Q: The target is the integrase DNA-binding domain-containing protein from Helicobacter bilis.

Target sequence: MQYTTLHDIKRVITSFENSMNKASNKANANNKANKDLLVSDSTYKGLHLYLRQNKKGISKAFIFKYKSSDRIYKLTLGQYPHISLDKARDITTEYNSILQSLEFKEKGLSLKDYLQYMQDKYKNAKLTFKHVFTEWIEKQSIRETTKKQYMAF

Starting minibinder: SKLLEELEKGNAEVIYRALKDFEKEMPDVLKIFILTKSDFKEIKEILKESKKELKEVDKRGGSDEEQAKVFRNFLNDGDKVVKRAIDNLFPNV

Predicted structure:
Amino acid sequence: MQYTTLHDIKRVITSFENSMNKASNKANANNKANKDLLVSDSTYKGLHLYLRQNKKGISKAFIFKYKSSDRIYKLTLGQYPHISLDKARDITTEYNSILQSLEFKEKGLSLKDYLQYMQDKYKNAKLTFKHVFTEWIEKQSIRETTKKQYMAF
Amino acid sequence: SKLLEELEKGNAEVIYRALKDFEKEMPDVLKIFILTKSDFKEIKEILKESKKELKEVDKRGGSDEEQAKVFRNFLNDGDKVVKRAIDNLFPNV
């Protein structure tokens, strides 16, 4: 089962909700209380909509699912509709790019542990846009020009 | 460096040129961060607004300090986008 558009997502959610309501109304369907459904994105590899009946109602989340070293891994991207389909697809694109990168492969970590490692690394280094921009400015001075070209300005 | 000093002093022409050059190279410059397409779009919008403000300040005869403030606000706005991207590497963490 797949979705392509936001309209498809809304249809799948409604269908799942109706199916759960029918199950709760039947006297002999009590062993179906914790049903779930995983619906793949038609275009974005690994992206899924995950629907689950729980005590509080129906949970709706985007997840990223991938296989590595014969294991299947899942990361929750966020709750629908708080995270948009477009945002979930953007994150999926970045995760697939990371999975293909040499830097990730050399670390030998799960994607989850790699993302945590990178977040901690950025925070510990206090790496900011300003620092990266400033470093780039210093490189521009060295790479492009002699002193004369900039000083003539 | 002298280039960084000129930017911080509020040399409007130097700032404007640096922003134009950065816009061309920013995908490569920012690849150290894990940024989405939406994050890059926000940074491009910040660039556009900063270039616009530099021209408006220059048009009304604004001081070097006013131009330097446009540059500092550009850096601060970029910091906000990158900080949010880092904080949200795990949207549920």

A: Every structure and outcome here is a computed prediction, with nothing measured in a lab.

Q: Suppose the first round introduces F33L and N92Y into the binder. What happens to binding?

A: Predicted binding decreases. Loop residue 33 keeps the target's L127 and V132 but loses T128 and F129. Tyrosine at 92 gives up asparagine's hydrogen bond to the backbone of target T76. Either substitution could be responsible, and the starting design remains the current lead.

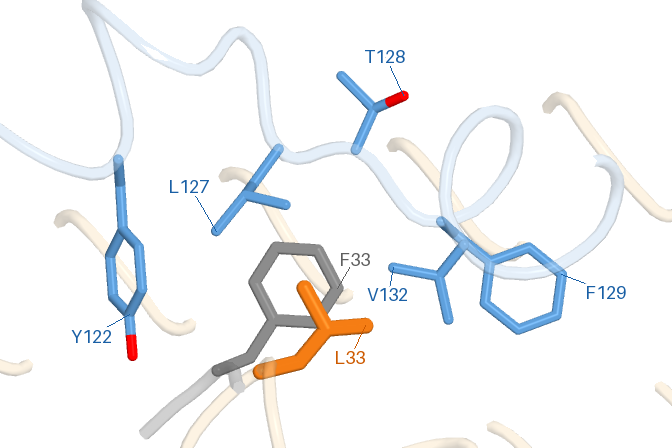
Binder substitution F33L beside target L127, T128, F129 and V132, with the old side chain gray, the new one orange and target residues blue. In every panel, a dashed line is a polar contact in that particular model; the text goes by what most predictions agree on, which may be fewer bonds.

Q: Does the L3M, L75F, I86T variant lose affinity?

A: Yes, predicted affinity is lost. In helix 4, the new ring at 75 reaches further, adding target F129 and T134, but the smaller T86 loses target K123 and a backbone hydrogen bond to Q119. M3 trades target Q140 for S141. The losses around 86 may outweigh the gains.

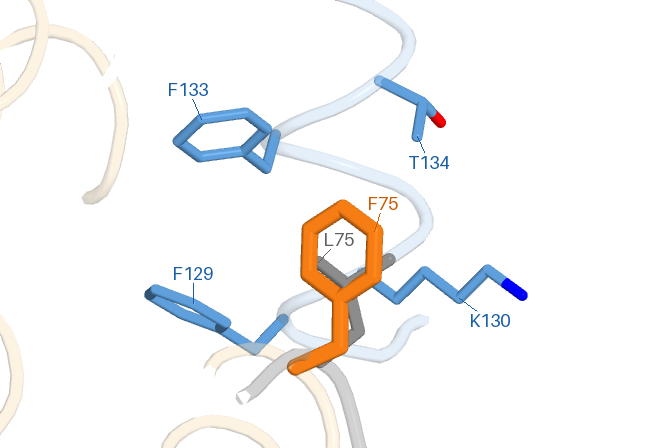
L75F with target F129, K130, F133 and T134.

Q: Do L3F, I32E and L89A reduce the binder's hold?

A: Yes, the modelled hold is reduced. F3 adds target S141, but E32 loses a backbone hydrogen bond to target Y122 and puts charge near hydrophobic L127. Alanine at 89, in helix 4, no longer reaches target M118, Q119 or Y122. Lost nonpolar contact is a plausible cause.

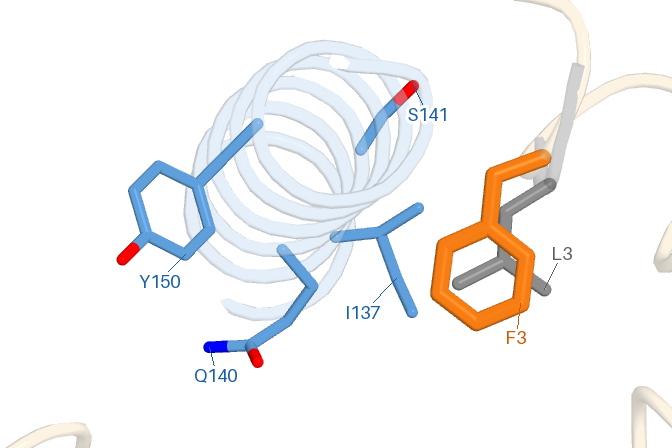
L3F with target I137, Q140 and S141.

Q: Would L7R with A18T hurt the binder's grip?

A: No, the pair is predicted to improve it and becomes the current lead. In helix 2, alanine 18 only grazes the target, whereas threonine sits against its F133, W136 and I137. In helix 1, R7 loses leucine's steady contact with I137. Better filling at 18 may explain the gain, though neither substitution appears alone.

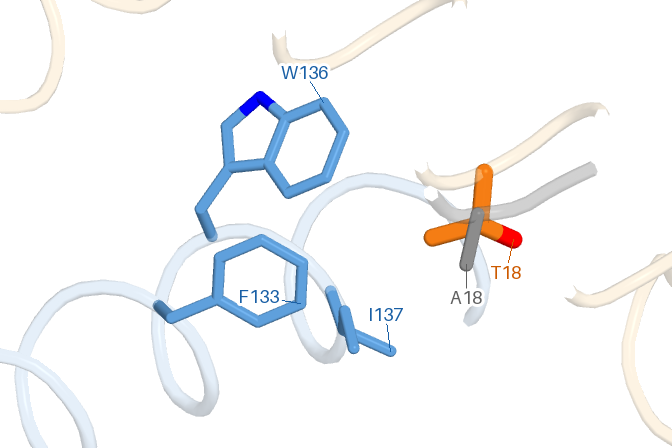
A18T with target F133, W136 and I137.

Q: Do L30E and V93Y impair binding?

A: Yes, predicted binding is badly impaired. L30, in helix 2, rests against target F129, while glutamate finds no steady partner, probably because charge suits that aromatic surface poorly. At the binder's tail, Y93 leaves target T76 and only brushes Q116 and Q119.

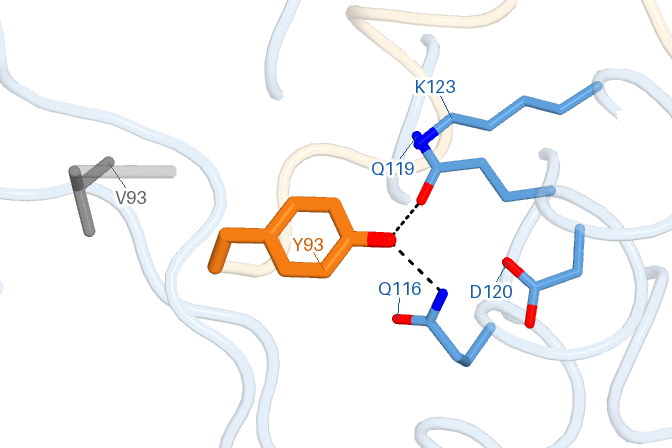
V93Y near target Q116 and Q119, with the old binder overlaid on the new pose.

Q: Is the I32V, D87T variant better or worse than the current lead?

A: Much worse, by prediction. The shorter V32 keeps its backbone hydrogen bond to target Y122 but loses L127. In helix 4, T87 loses both aspartate's salt bridge to target K123 and a backbone hydrogen bond to Q119. Removing that charge pair may be costly.

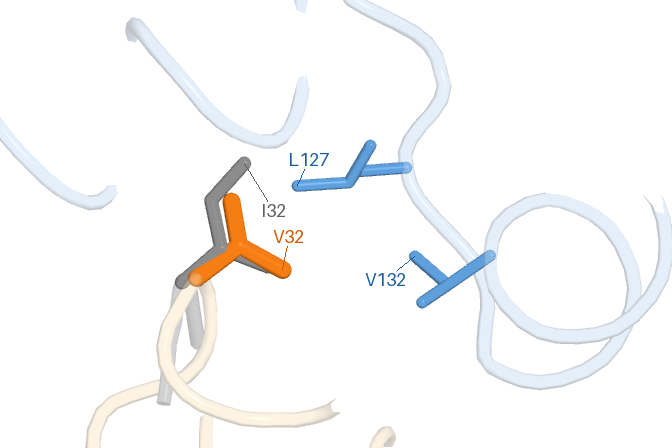
I32V with target L127 and V132.

Q: What happens to binding with D21E and K37E?

A: Predicted binding stays about the same, so the lead stands. In helix 2, either acid at 21 lies against target W136. E37, in helix 3, gains a hydrogen bond to target D90, but a backbone is involved, so the bond need not reflect the new charge.

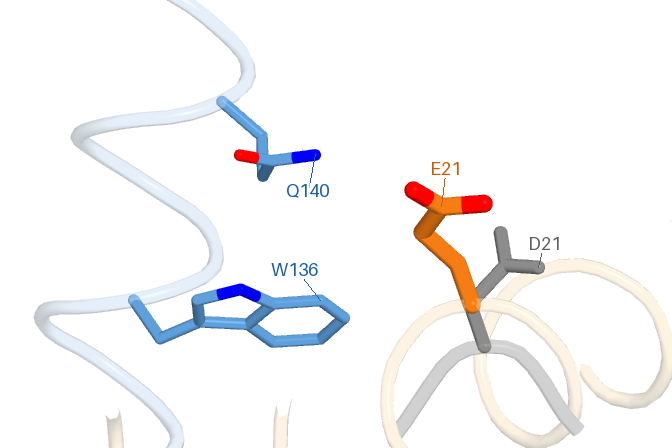
D21E with target W136 and Q140.

Q: Does the L3T, F33V, F90S variant lose affinity?

A: No, it gains greatly in predicted affinity and becomes the current lead. In the tail, S90 gives up phenylalanine's contacts with target K112 and L115 but hydrogen-bonds to Q116, while binder L89 now reaches L115. V33 keeps only target L127, and T3 sheds a marginal contact with I137. A small polar residue may suit 90, but the three substitutions share the credit. Evidently, the ring at 33 is dispensable in this combination.

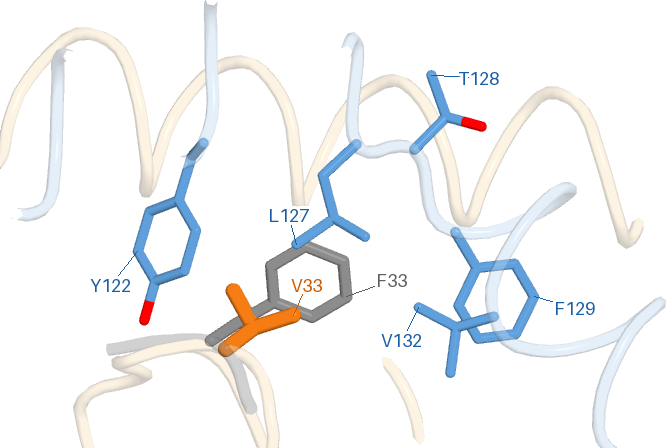
F33V with target Y122, L127, T128, F129 and V132.

Q: Do D79T and I86T reduce the hold?

A: Yes, the predicted hold falls sharply, and the binder has no reliable placement, so the new contacts are unknown. In the lead, helix 4 uses D79 to hydrogen-bond to the backbone of target F129 and K130, and I86 to cover Y122 and K123. Threonine is shorter than isoleucine and lacks aspartate's charge, so both anchors may suffer.

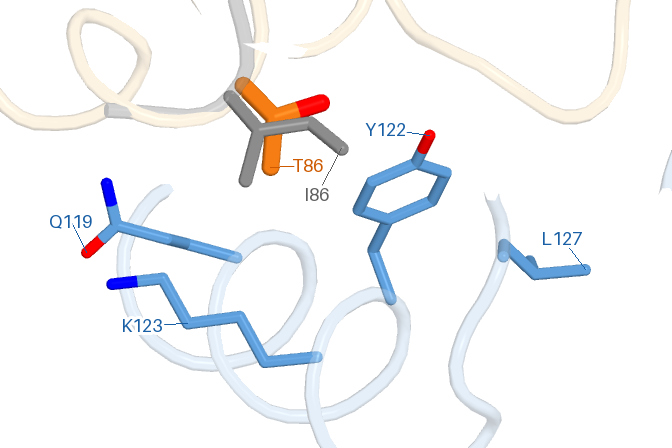
I86T with target Q119, Y122, K123 and L127.

Q: Would F22Y, T36A and S90G hurt the grip?

A: Yes, they are expected to weaken it greatly. Y22, in helix 2, still meets target F129, F133 and W136, but brings a hydroxyl into a largely nonpolar site. In the loops, A36 and G90 lose hydrogen bonds to target D90 and Q116, respectively. Any of these could contribute.

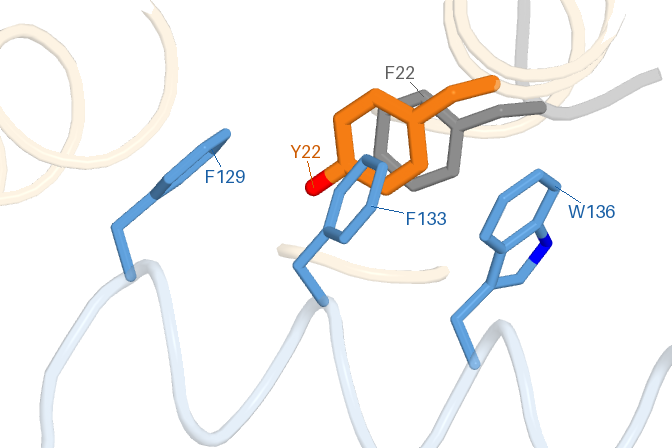
F22Y with target F129, F133 and W136.

Q: Do D39W and L89V impair binding?

A: Yes, severely in the prediction. Position 39, in helix 3, goes from skimming target K87 to no steady contact. The shorter V89 loses target M118, and binder I34 also parts from target E94, I98 and M118. Leucine's reach may help hold this patch together.

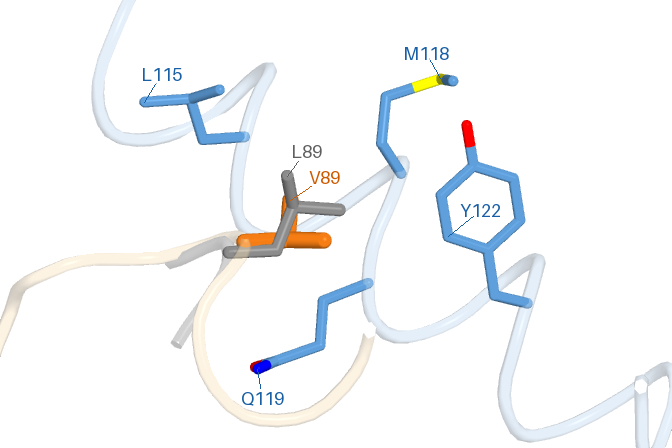
L89V with target L115, M118, Q119 and Y122.

Q: Does the L4S, I86K, S90R variant bind better or worse than the current lead?

A: Predicted binding is far worse, and the pose shifts. S4, in helix 1, loses target T134, and R90 loses the hydrogen bond to target Q116. K86 finds the backbone of target A125 and L127 but abandons Q119 and K123, whose positive charge may repel it. The new hydrogen bonds apparently fail to compensate.

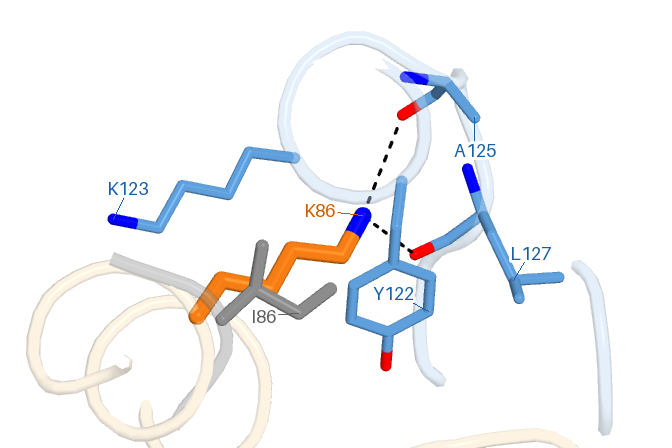
I86K with target Y122, K123, A125 and L127, with the old binder overlaid on the new pose.

Q: What happens with F22L, E25D and L89F?

A: Predicted binding decreases steeply. L22 loses target F129. D25, also in helix 2, keeps its hydrogen bond to target W136 but seems too short for the salt bridge to R143. F89 loses target Y122 despite its size, suggesting that shape matters there as well as hydrophobicity.

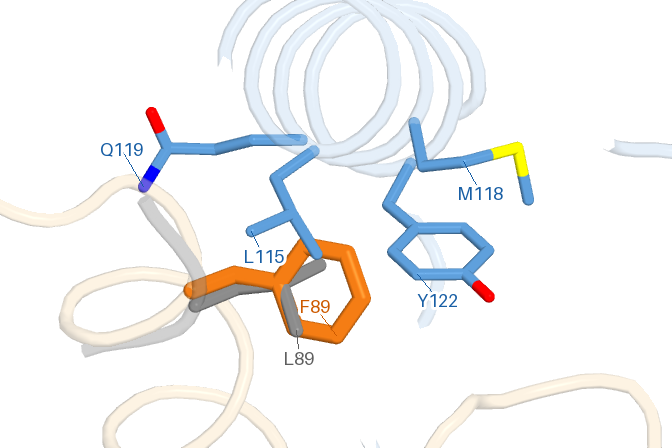
L89F with target L115, M118, Q119 and Y122.

Q: Does the T18V, P91S variant lose affinity?

A: No, predicted affinity is roughly preserved, and the lead is unchanged. V18 keeps target W136 and trades F133 and I137 for Y150. In the tail, S91 loses proline's contact with target L75. Binder E25 also loses its salt bridge, but new contacts with target T146, Y150 and F153 may offset these losses.

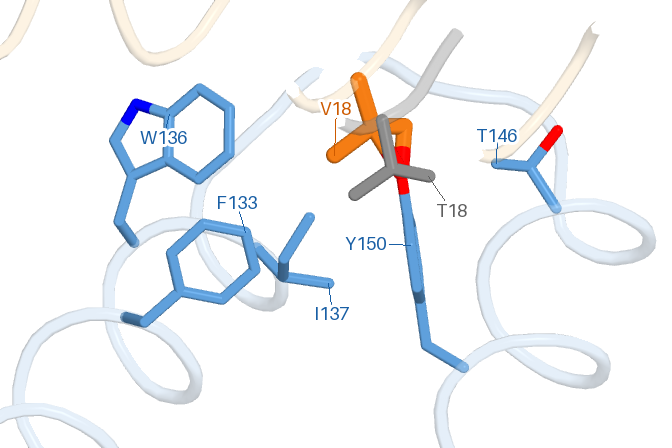
T18V with target F133, W136, I137 and Y150.

Q: Do S1A and L35F reduce the hold?

A: Yes, the computed hold is reduced. Neither residue at the N-terminus engages the target steadily, and both residues at loop position 35 only graze target E94. The contacts do not explain this drop.

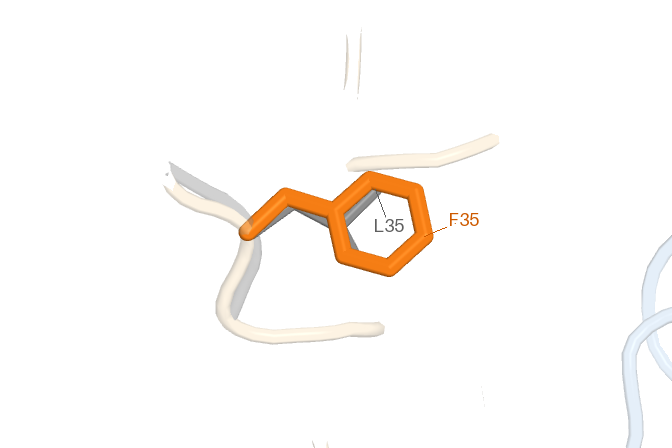
L35F, with no target residue near enough to be drawn.

Q: Which design is best overall?

A: The round eight design, carrying L3T, L7R, A18T, F33V and F90S. It is predicted to bind far better than the start, with a confidently modelled interface.

Its sequence: SKTLEEREKGNAEVIYRTLKDFEKEMPDVLKIVILTKSDFKEIKEILKESKKELKEVDKRGGSDEEQAKVFRNFLNDGDKVVKRAIDNLSPNV

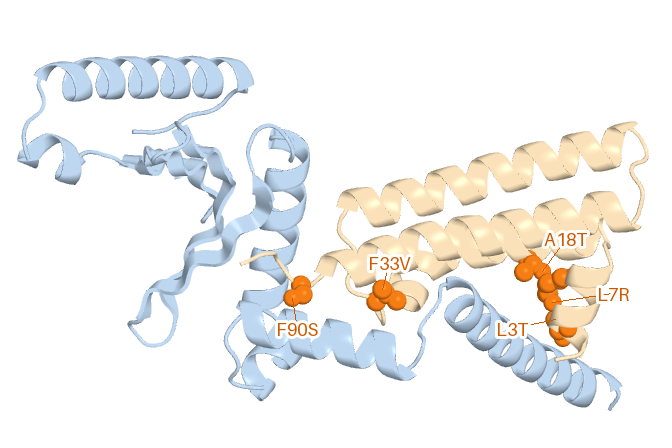
The final complex, with the target pale blue, the binder pale orange and the substituted side chains as orange spheres.

Q: What does this target want from a binder?

A: The predictions favor hydrophobic cover for target F129, F133 and W136, supplied by binder F22, L30, F71, F74 and L75, with threonine or valine at 18. Around target M118 and Y122, they favor isoleucine at binder positions 32, 34 and 86 and leucine at 89.

The favored polar pairings are binder D79 with the target backbone at F129 and K130, D87 with target K123, E25 with target R143, T36 with target D90, and S90 with target Q116.

Because substitutions come in groups, individual preferences remain inferences. The predictions argue against charge at binder positions 30, 32 and 86, resizing L89, replacing F22 and removing those polar pairings. They do not consistently reward bulk: the largest gain comes with smaller side chains at 3, 33 and 90.